# Shaping a nanobody against a DUF4288 protein

A tryptophan on a β-strand is the landmark of this binding site, which also offers other nonpolar side chains and several acidic ones. It belongs to the target, a DUF4288 domain-containing protein from Xanthomonadales.

Target sequence: MNNFIFHTYMVGRYYPEREDVWEENIRIYKAVSLEAARSRAMVDATADEIVYQTADGYELSWKVYSISLIKELIDDALDGVEVFSRSLLNNEAKSLQRKIEP

Starting nanobody (VHH): QVQLVESGGGSVQPGGSLRLSCVVSGYSISDLAIGWFRQVPGKGLEWVSGIAPRIDVIYYADSVKGRFTISQDNAKNTVYLQMNSLKPEDTAMYYCAARFGFRPRIQLMEYWGKGTQVTVSS

Nothing here is measured: structures and effects on binding are all computed predictions. Numbering runs sequentially along each chain, without an antibody scheme. Each round makes one substitution in the reference, the best binder so far, within its binding loops, CDR1 to CDR3.

## Round 1: F102K

Problem: What happens when lysine replaces Phe102 in the binder's CDR3?

Solution: The variant is a poorer predicted binder. Phe102 rests against target Trp22, Glu23 and Trp62, and its backbone hydrogen-bonds to Glu23. With lysine, the binder cannot be placed reliably. A positive charge may suit these aromatic surroundings badly.

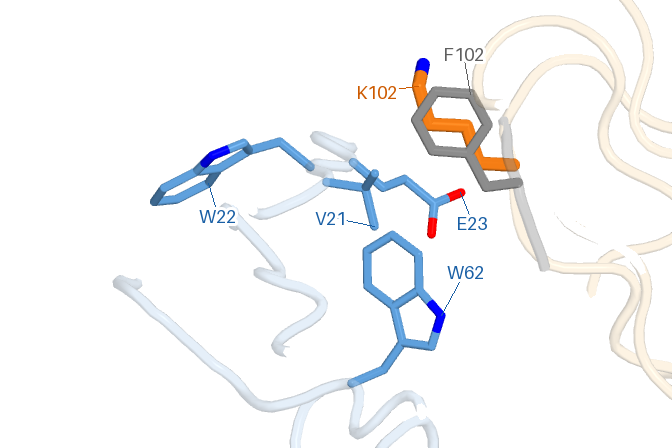
F102K, with the old side chain in gray, the new one in orange, and target Val21, Trp22, Glu23 and Trp62 in blue. Dashes in these pictures mark polar contacts in a single prediction; the text follows the consensus of the predictions, so the two can differ.

## Round 2: L108K

Problem: Binder Leu108, in CDR3, becomes lysine. How does affinity respond?

Solution: Predicted affinity hardly moves, so the reference stands. Leucine only grazes target Arg27 and Asp48. Lysine forms a salt bridge with Asp48 but sits near the positive Arg27, and the two effects may cancel.

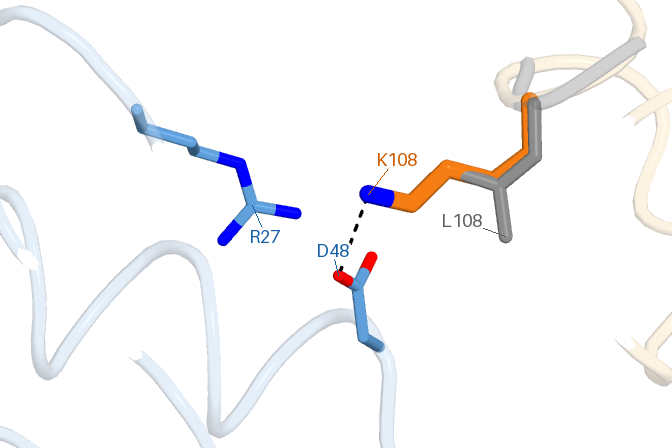
L108K beside target Arg27 and Asp48.

## Round 3: L108R

Problem: What does arginine do at the same position?

Solution: It is expected to leave affinity about the same, and Leu108 stays. Faint contacts again give way to a salt bridge with target Asp48, probably offset by repulsion from target Arg27.

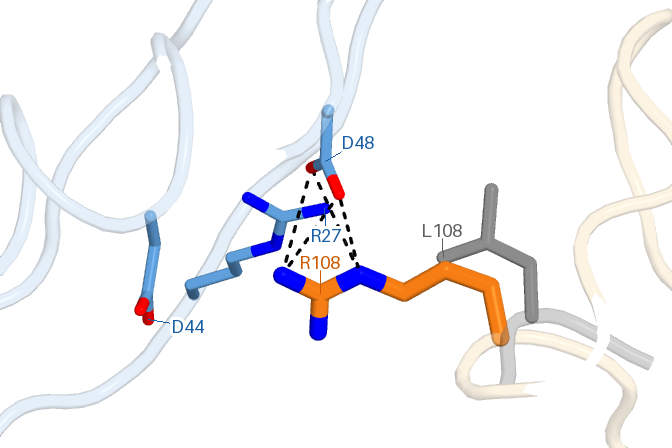
L108R with target Arg27, Asp44 and Asp48.

## Round 4: R103S

Problem: What follows from shortening CDR3 Arg103 to serine?

Solution: The result is a comparable predicted binder and is not kept. Arginine lies against target Met10, Tyr52 and Trp62, makes a salt bridge and a backbone hydrogen bond to Glu23, and bonds to the Asp48 backbone. Serine just hydrogen-bonds to Tyr52, while binder Val57 gains contact with target Leu60. Arginine's many interactions apparently bring little net benefit.

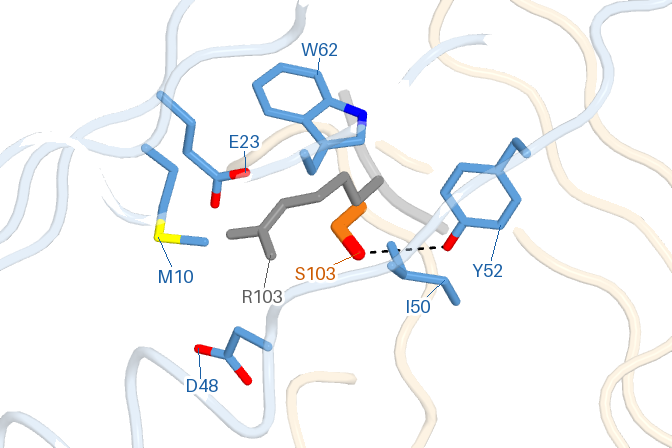
R103S among target Met10, Glu23, Asp48, Tyr52 and Trp62.

## Round 5: F102Y

Problem: Tyrosine adds a hydroxyl to binder Phe102. What is the effect?

Solution: No real change in affinity is expected, and the reference holds. The ring still meets target Trp22 and Trp62, and the backbone bond to Glu23 survives, though packing on Glu23 goes. The hydroxyl finds no steady partner.

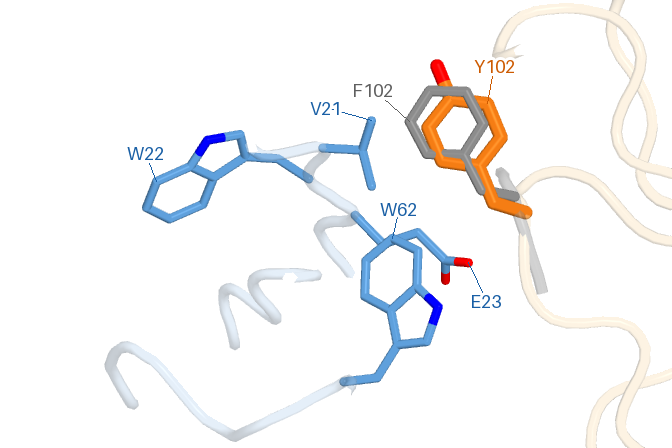
F102Y near target Trp22, Glu23 and Trp62.

## Round 6: F102N

Problem: How does the smaller, polar asparagine fare in place of binder Phe102?

Solution: It gives a better predicted binder, which becomes the reference. Asparagine keeps the contact with target Trp62 and the backbone bond to Glu23, and trades packing on Trp22 and Glu23 for a hydrogen bond to the Trp22 backbone. Binder Ile55 also reaches target Trp62, and binder Val57 reaches target Leu60. A compact, neutral amide may let the loop settle closer to the strand.

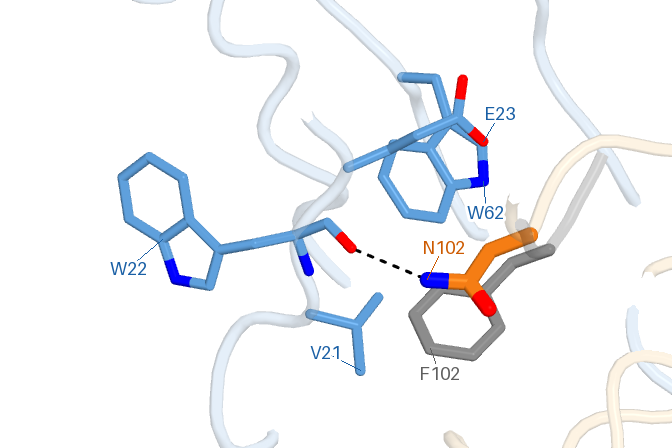
F102N alongside target Trp22, Glu23 and Trp62.

## Round 7: Y27A

Problem: What comes of trimming CDR1 Tyr27 to alanine?

Solution: Predicted binding is much the same, and tyrosine stays. Its ring merely brushes target Ile100 and Glu101, so little seems lost when alanine makes no lasting contact.

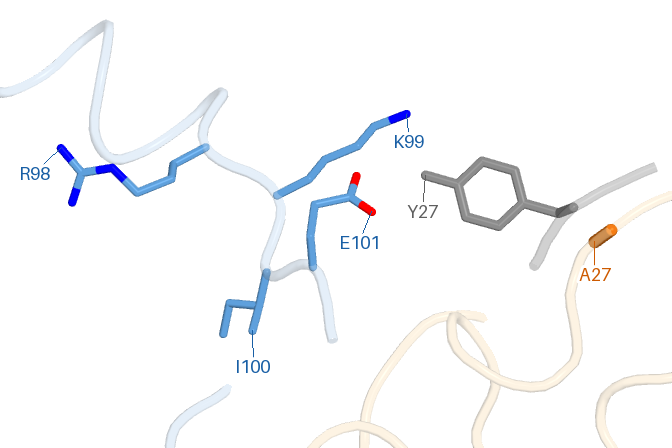
Y27A with target Arg98, Lys99, Ile100 and Glu101.

## Round 8: G26F

Problem: CDR1 Gly26 becomes phenylalanine. How does the design compare?

Solution: It is neither a better nor a poorer predicted binder, and is set aside. Neither residue engages the target steadily, so the added ring appears to have nothing to grip.

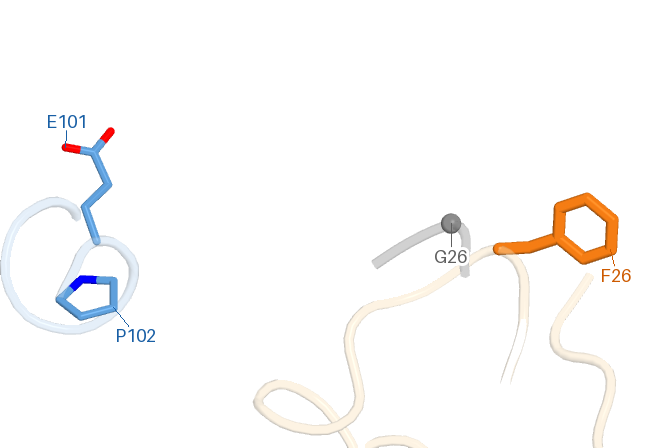
G26F with target Glu101 and Pro102.

## Round 9: R103I

Problem: What happens when isoleucine takes the place of binder Arg103?

Solution: The substitution is expected to enhance affinity and joins the reference. Isoleucine retains the packing on target Met10 and Trp62 and the backbone bond to Glu23. It leans on Glu23 in place of the salt bridge and gives up the bond to Asp48. The target Ala47 backbone switches partners from binder Arg105 to Gln107, and binder Val57 leaves target Thr54. Plausibly, isoleucine covers this nonpolar patch without the cost of burying a charge.

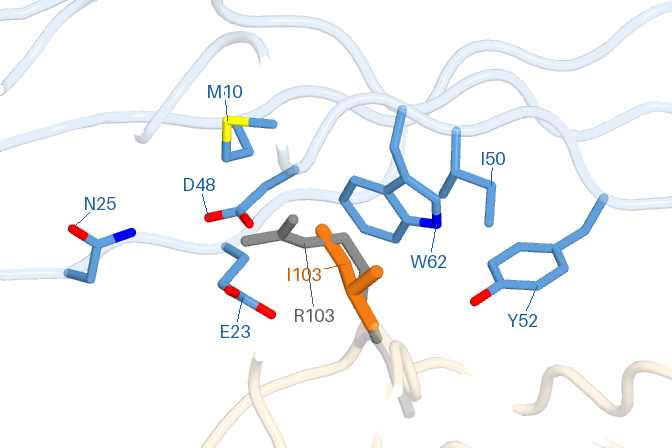
R103I among target Met10, Glu23, Asp48 and Trp62.

## Round 10: I55L

Problem: CDR2 Ile55 changes to its isomer, leucine. What results?

Solution: Leucine is expected to reduce affinity, so isoleucine remains. Both touch target Val21 and Trp62, but binder Val57 loses its contact with target Leu60. The different branching may nudge the loop out of position.

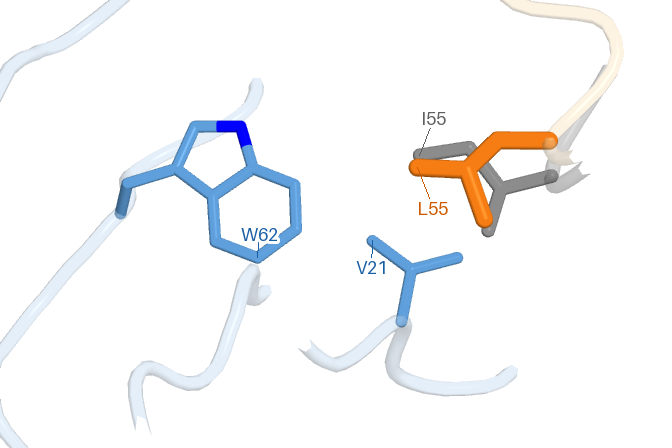
I55L against target Val21 and Trp62.

## Round 11: G101S

Problem: What is the effect of serine at CDR3 Gly101?

Solution: This is a poorer predicted binder, and glycine stays. Glycine scarcely meets target Glu23, whereas serine hydrogen-bonds to it, and binder Ile103 loses its own backbone bond there. Binder Tyr59 lets go of target Leu60 and Trp62, and binder Arg99 nears the like-charged target Arg27. This rearrangement seems to outweigh new contacts from binder Val57 and Arg105 to target Tyr52 and Ala47, respectively.

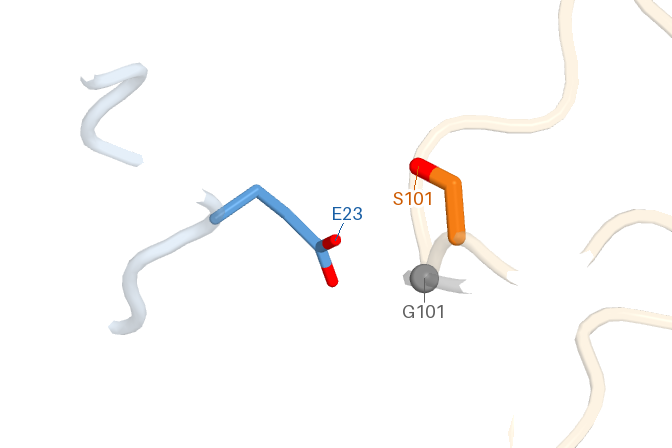
G101S next to target Glu23.

## Round 12: Y59S

Problem: How does the design respond when CDR2 Tyr59 shrinks to serine?

Solution: It becomes a far better predicted binder and the new reference. Tyrosine contacts target Tyr52 and Leu60 and hydrogen-bonds to Trp62; serine keeps only Tyr52. Binder Trp47 and Ile55 also lose contact with target Tyr52 and Trp62, respectively. However, binder Pro104 now meets target Ile50, and binder Arg105 regains the target Ala47 backbone. Removing bulk may help CDR3 seat, though the contacts alone do not explain so large a gain.

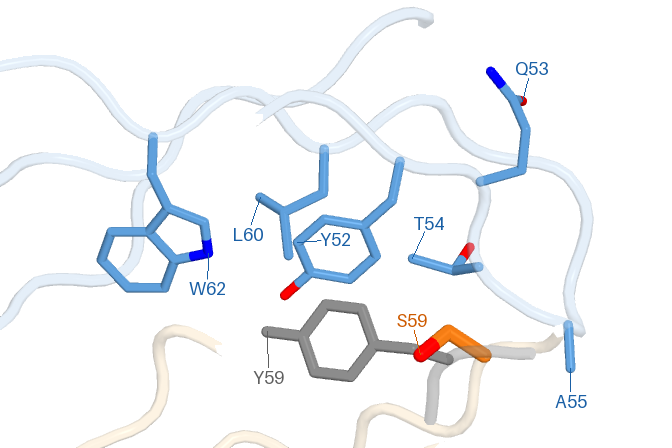
Y59S with target Tyr52, Leu60 and Trp62.

## Round 13: R105P

Problem: Proline replaces Arg105 in CDR3. What does that do?

Solution: It is expected to reduce affinity and is dropped. Arginine hydrogen-bonds to the backbone of target Ala47 and Glu49 and lies along Asp48 and Ile50. Proline, which cannot donate hydrogen bonds, keeps only Ile50. Renewed contact between binder Ile55 and target Trp62 apparently fails to compensate.

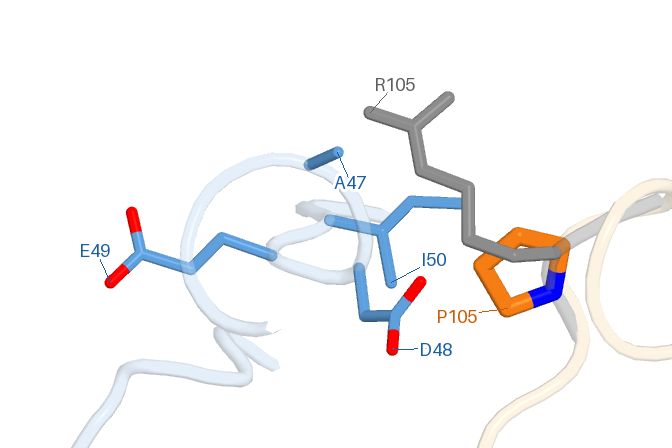
R105P beside target Ala47, Asp48, Glu49 and Ile50.

## Round 14: S30G

Problem: What follows when CDR1 Ser30 becomes glycine?

Solution: Expected affinity stays level, leaving the reference unchanged. Neither residue holds on to the target, which suggests a peripheral position.

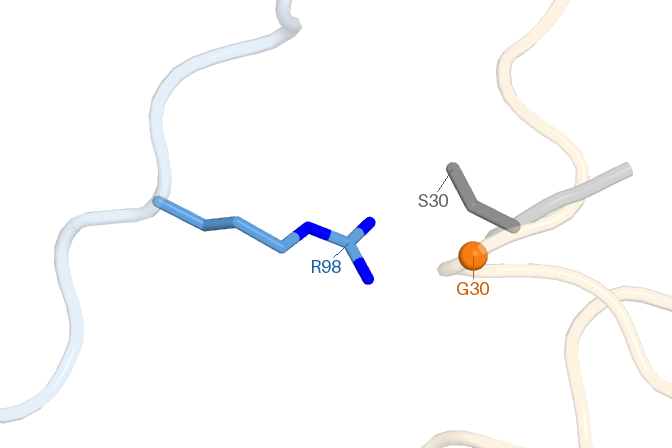
S30G with target Arg98.

## Round 15: I103R

Problem: With Ser59 in place, how does the binder fare if Ile103 returns to arginine?

Solution: It is a far poorer predicted binder, so Ile103 is retained. Arginine preserves isoleucine's contacts and adds a salt bridge to target Glu23 and a bond to the Asp48 backbone. Yet binder Gln107 loses its hydrogen bonds to target Ala47 and Asp48. Those losses, with the cost of stripping water from a charge, may exceed what the new bonds repay.

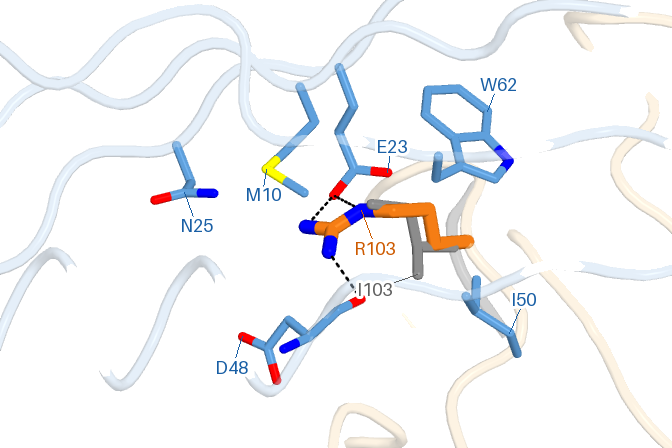
I103R amid target Met10, Glu23, Asp48 and Trp62.

## Round 16: N102R

Problem: What happens with arginine in place of binder Asn102?

Solution: The substitution is expected to reduce affinity sharply, and asparagine stays. The backbone bond to target Glu23 persists, but the Trp22 bond and Trp62 contact vanish. Binder Ile103 loses target Met10 and its bond to Glu23, and binder Pro104 leaves target Ile50, although CDR2 picks up contacts with target Tyr52 and Trp62. As with lysine, a long cation here seems to unseat CDR3.

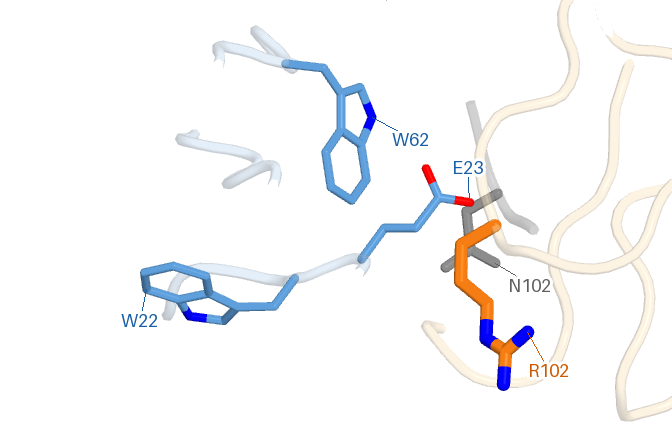
N102R near target Trp22, Glu23 and Trp62.

## Round 17: I103G

Problem: Glycine removes the side chain of binder Ile103. What is the outcome?

Solution: A poorer predicted binder results, and the reference holds. Packing on target Met10, Glu23 and Trp62 and the backbone bond to Glu23 give way to a glancing touch on Tyr52. Binder Arg105 shifts to target Glu23, Asp48 and Trp62, abandoning its bonds to Ala47 and Glu49. It appears to fill the vacancy imperfectly.

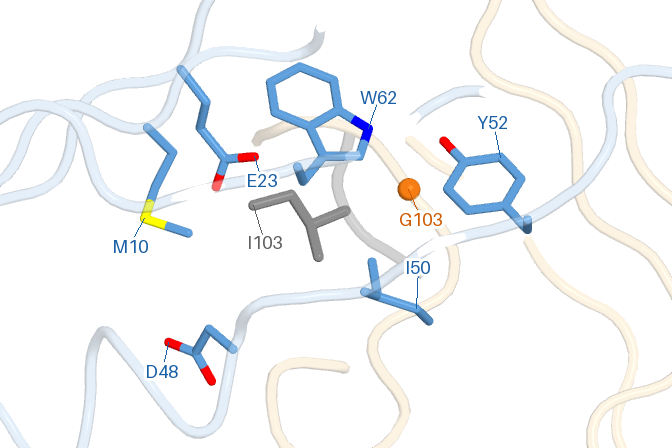
I103G among target Met10, Glu23, Tyr52 and Trp62.

## Round 18: D31N

Problem: What does neutralizing CDR1 Asp31 to asparagine do?

Solution: Predicted affinity is essentially unaltered, so aspartate remains. It has no stable target contact, and asparagine only skims target Glu101 and Pro102, probably too lightly to matter.

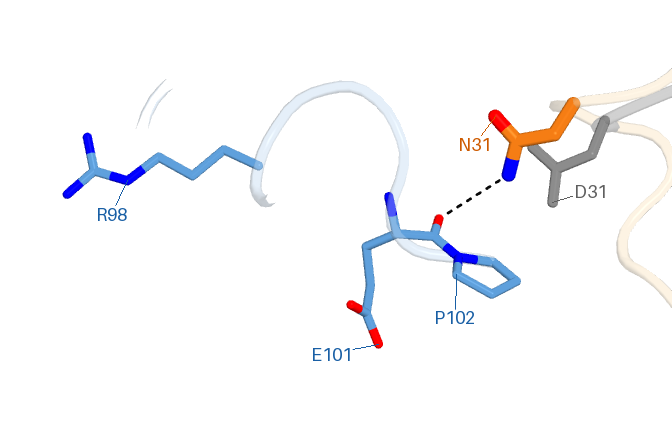
D31N with target Arg98, Glu101 and Pro102.

## Round 19: Q107Y

Problem: How does tyrosine compare with Gln107 in CDR3?

Solution: The two give similar predicted binders, and glutamine is kept. Both hydrogen-bond to the target Ala47 backbone and to Asp48. Tyrosine adds a bond to the Asp48 backbone, and binder Ile103 gains contact with that residue, but these extras bring no evident advantage.

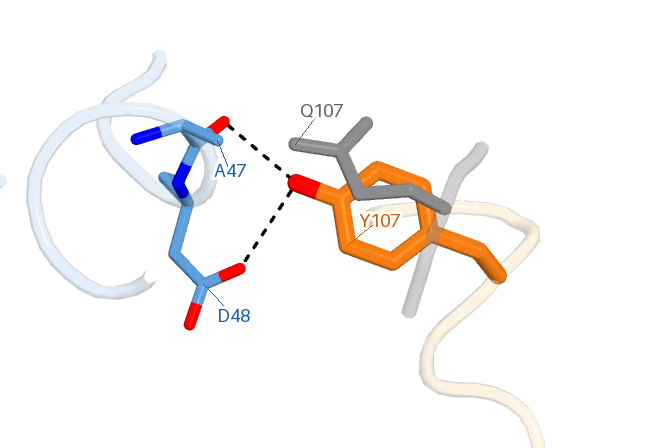
Q107Y beside target Ala47 and Asp48.

## What the target favors

The best design carries Y59S+F102N+R103I and is a far better predicted binder than the start, with a confidently modelled interface.

Final sequence: QVQLVESGGGSVQPGGSLRLSCVVSGYSISDLAIGWFRQVPGKGLEWVSGIAPRIDVISYADSVKGRFTISQDNAKNTVYLQMNSLKPEDTAMYYCAARFGNIPRIQLMEYWGKGTQVTVSS

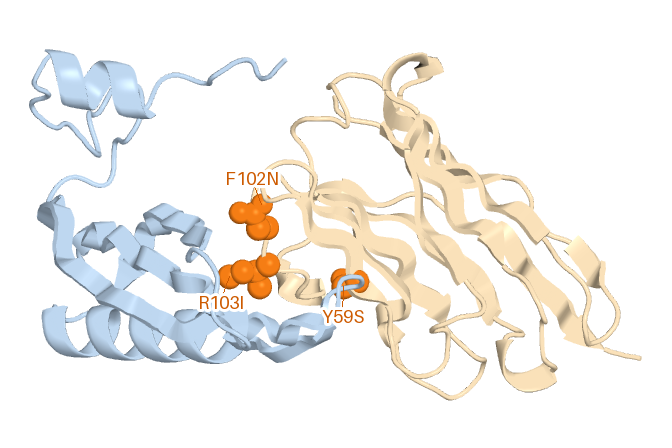
The final complex, with the target in pale blue, the binder in pale orange and the side chains of Y59S+F102N+R103I as orange spheres.

The predictions favor an interface carried by CDR3 and CDR2, while the CDR1 substitutions tried make little difference. In CDR3, they prefer glycine at 101, a small neutral amide at 102 to bond with the target Trp22 backbone, and a branched nonpolar side chain at 103 over target Met10 and Trp62. Binder Arg105, with glutamine or tyrosine at 107, supplies hydrogen bonds around target Ala47 to Glu49, and binder Arg99 pairs with target Glu23.

In CDR2, the predictions favor isoleucine over leucine at 55 and a small serine at 59, beside target Tyr52. Binder Ile58, never varied, bonds backbone to backbone with target Ala55.

They argue against long positive side chains at binder position 102, arginine or glycine at 103, and proline at 105. On this target, an added salt bridge or hydrogen bond is no assurance of better predicted affinity, especially when neighboring residues lose their own contacts.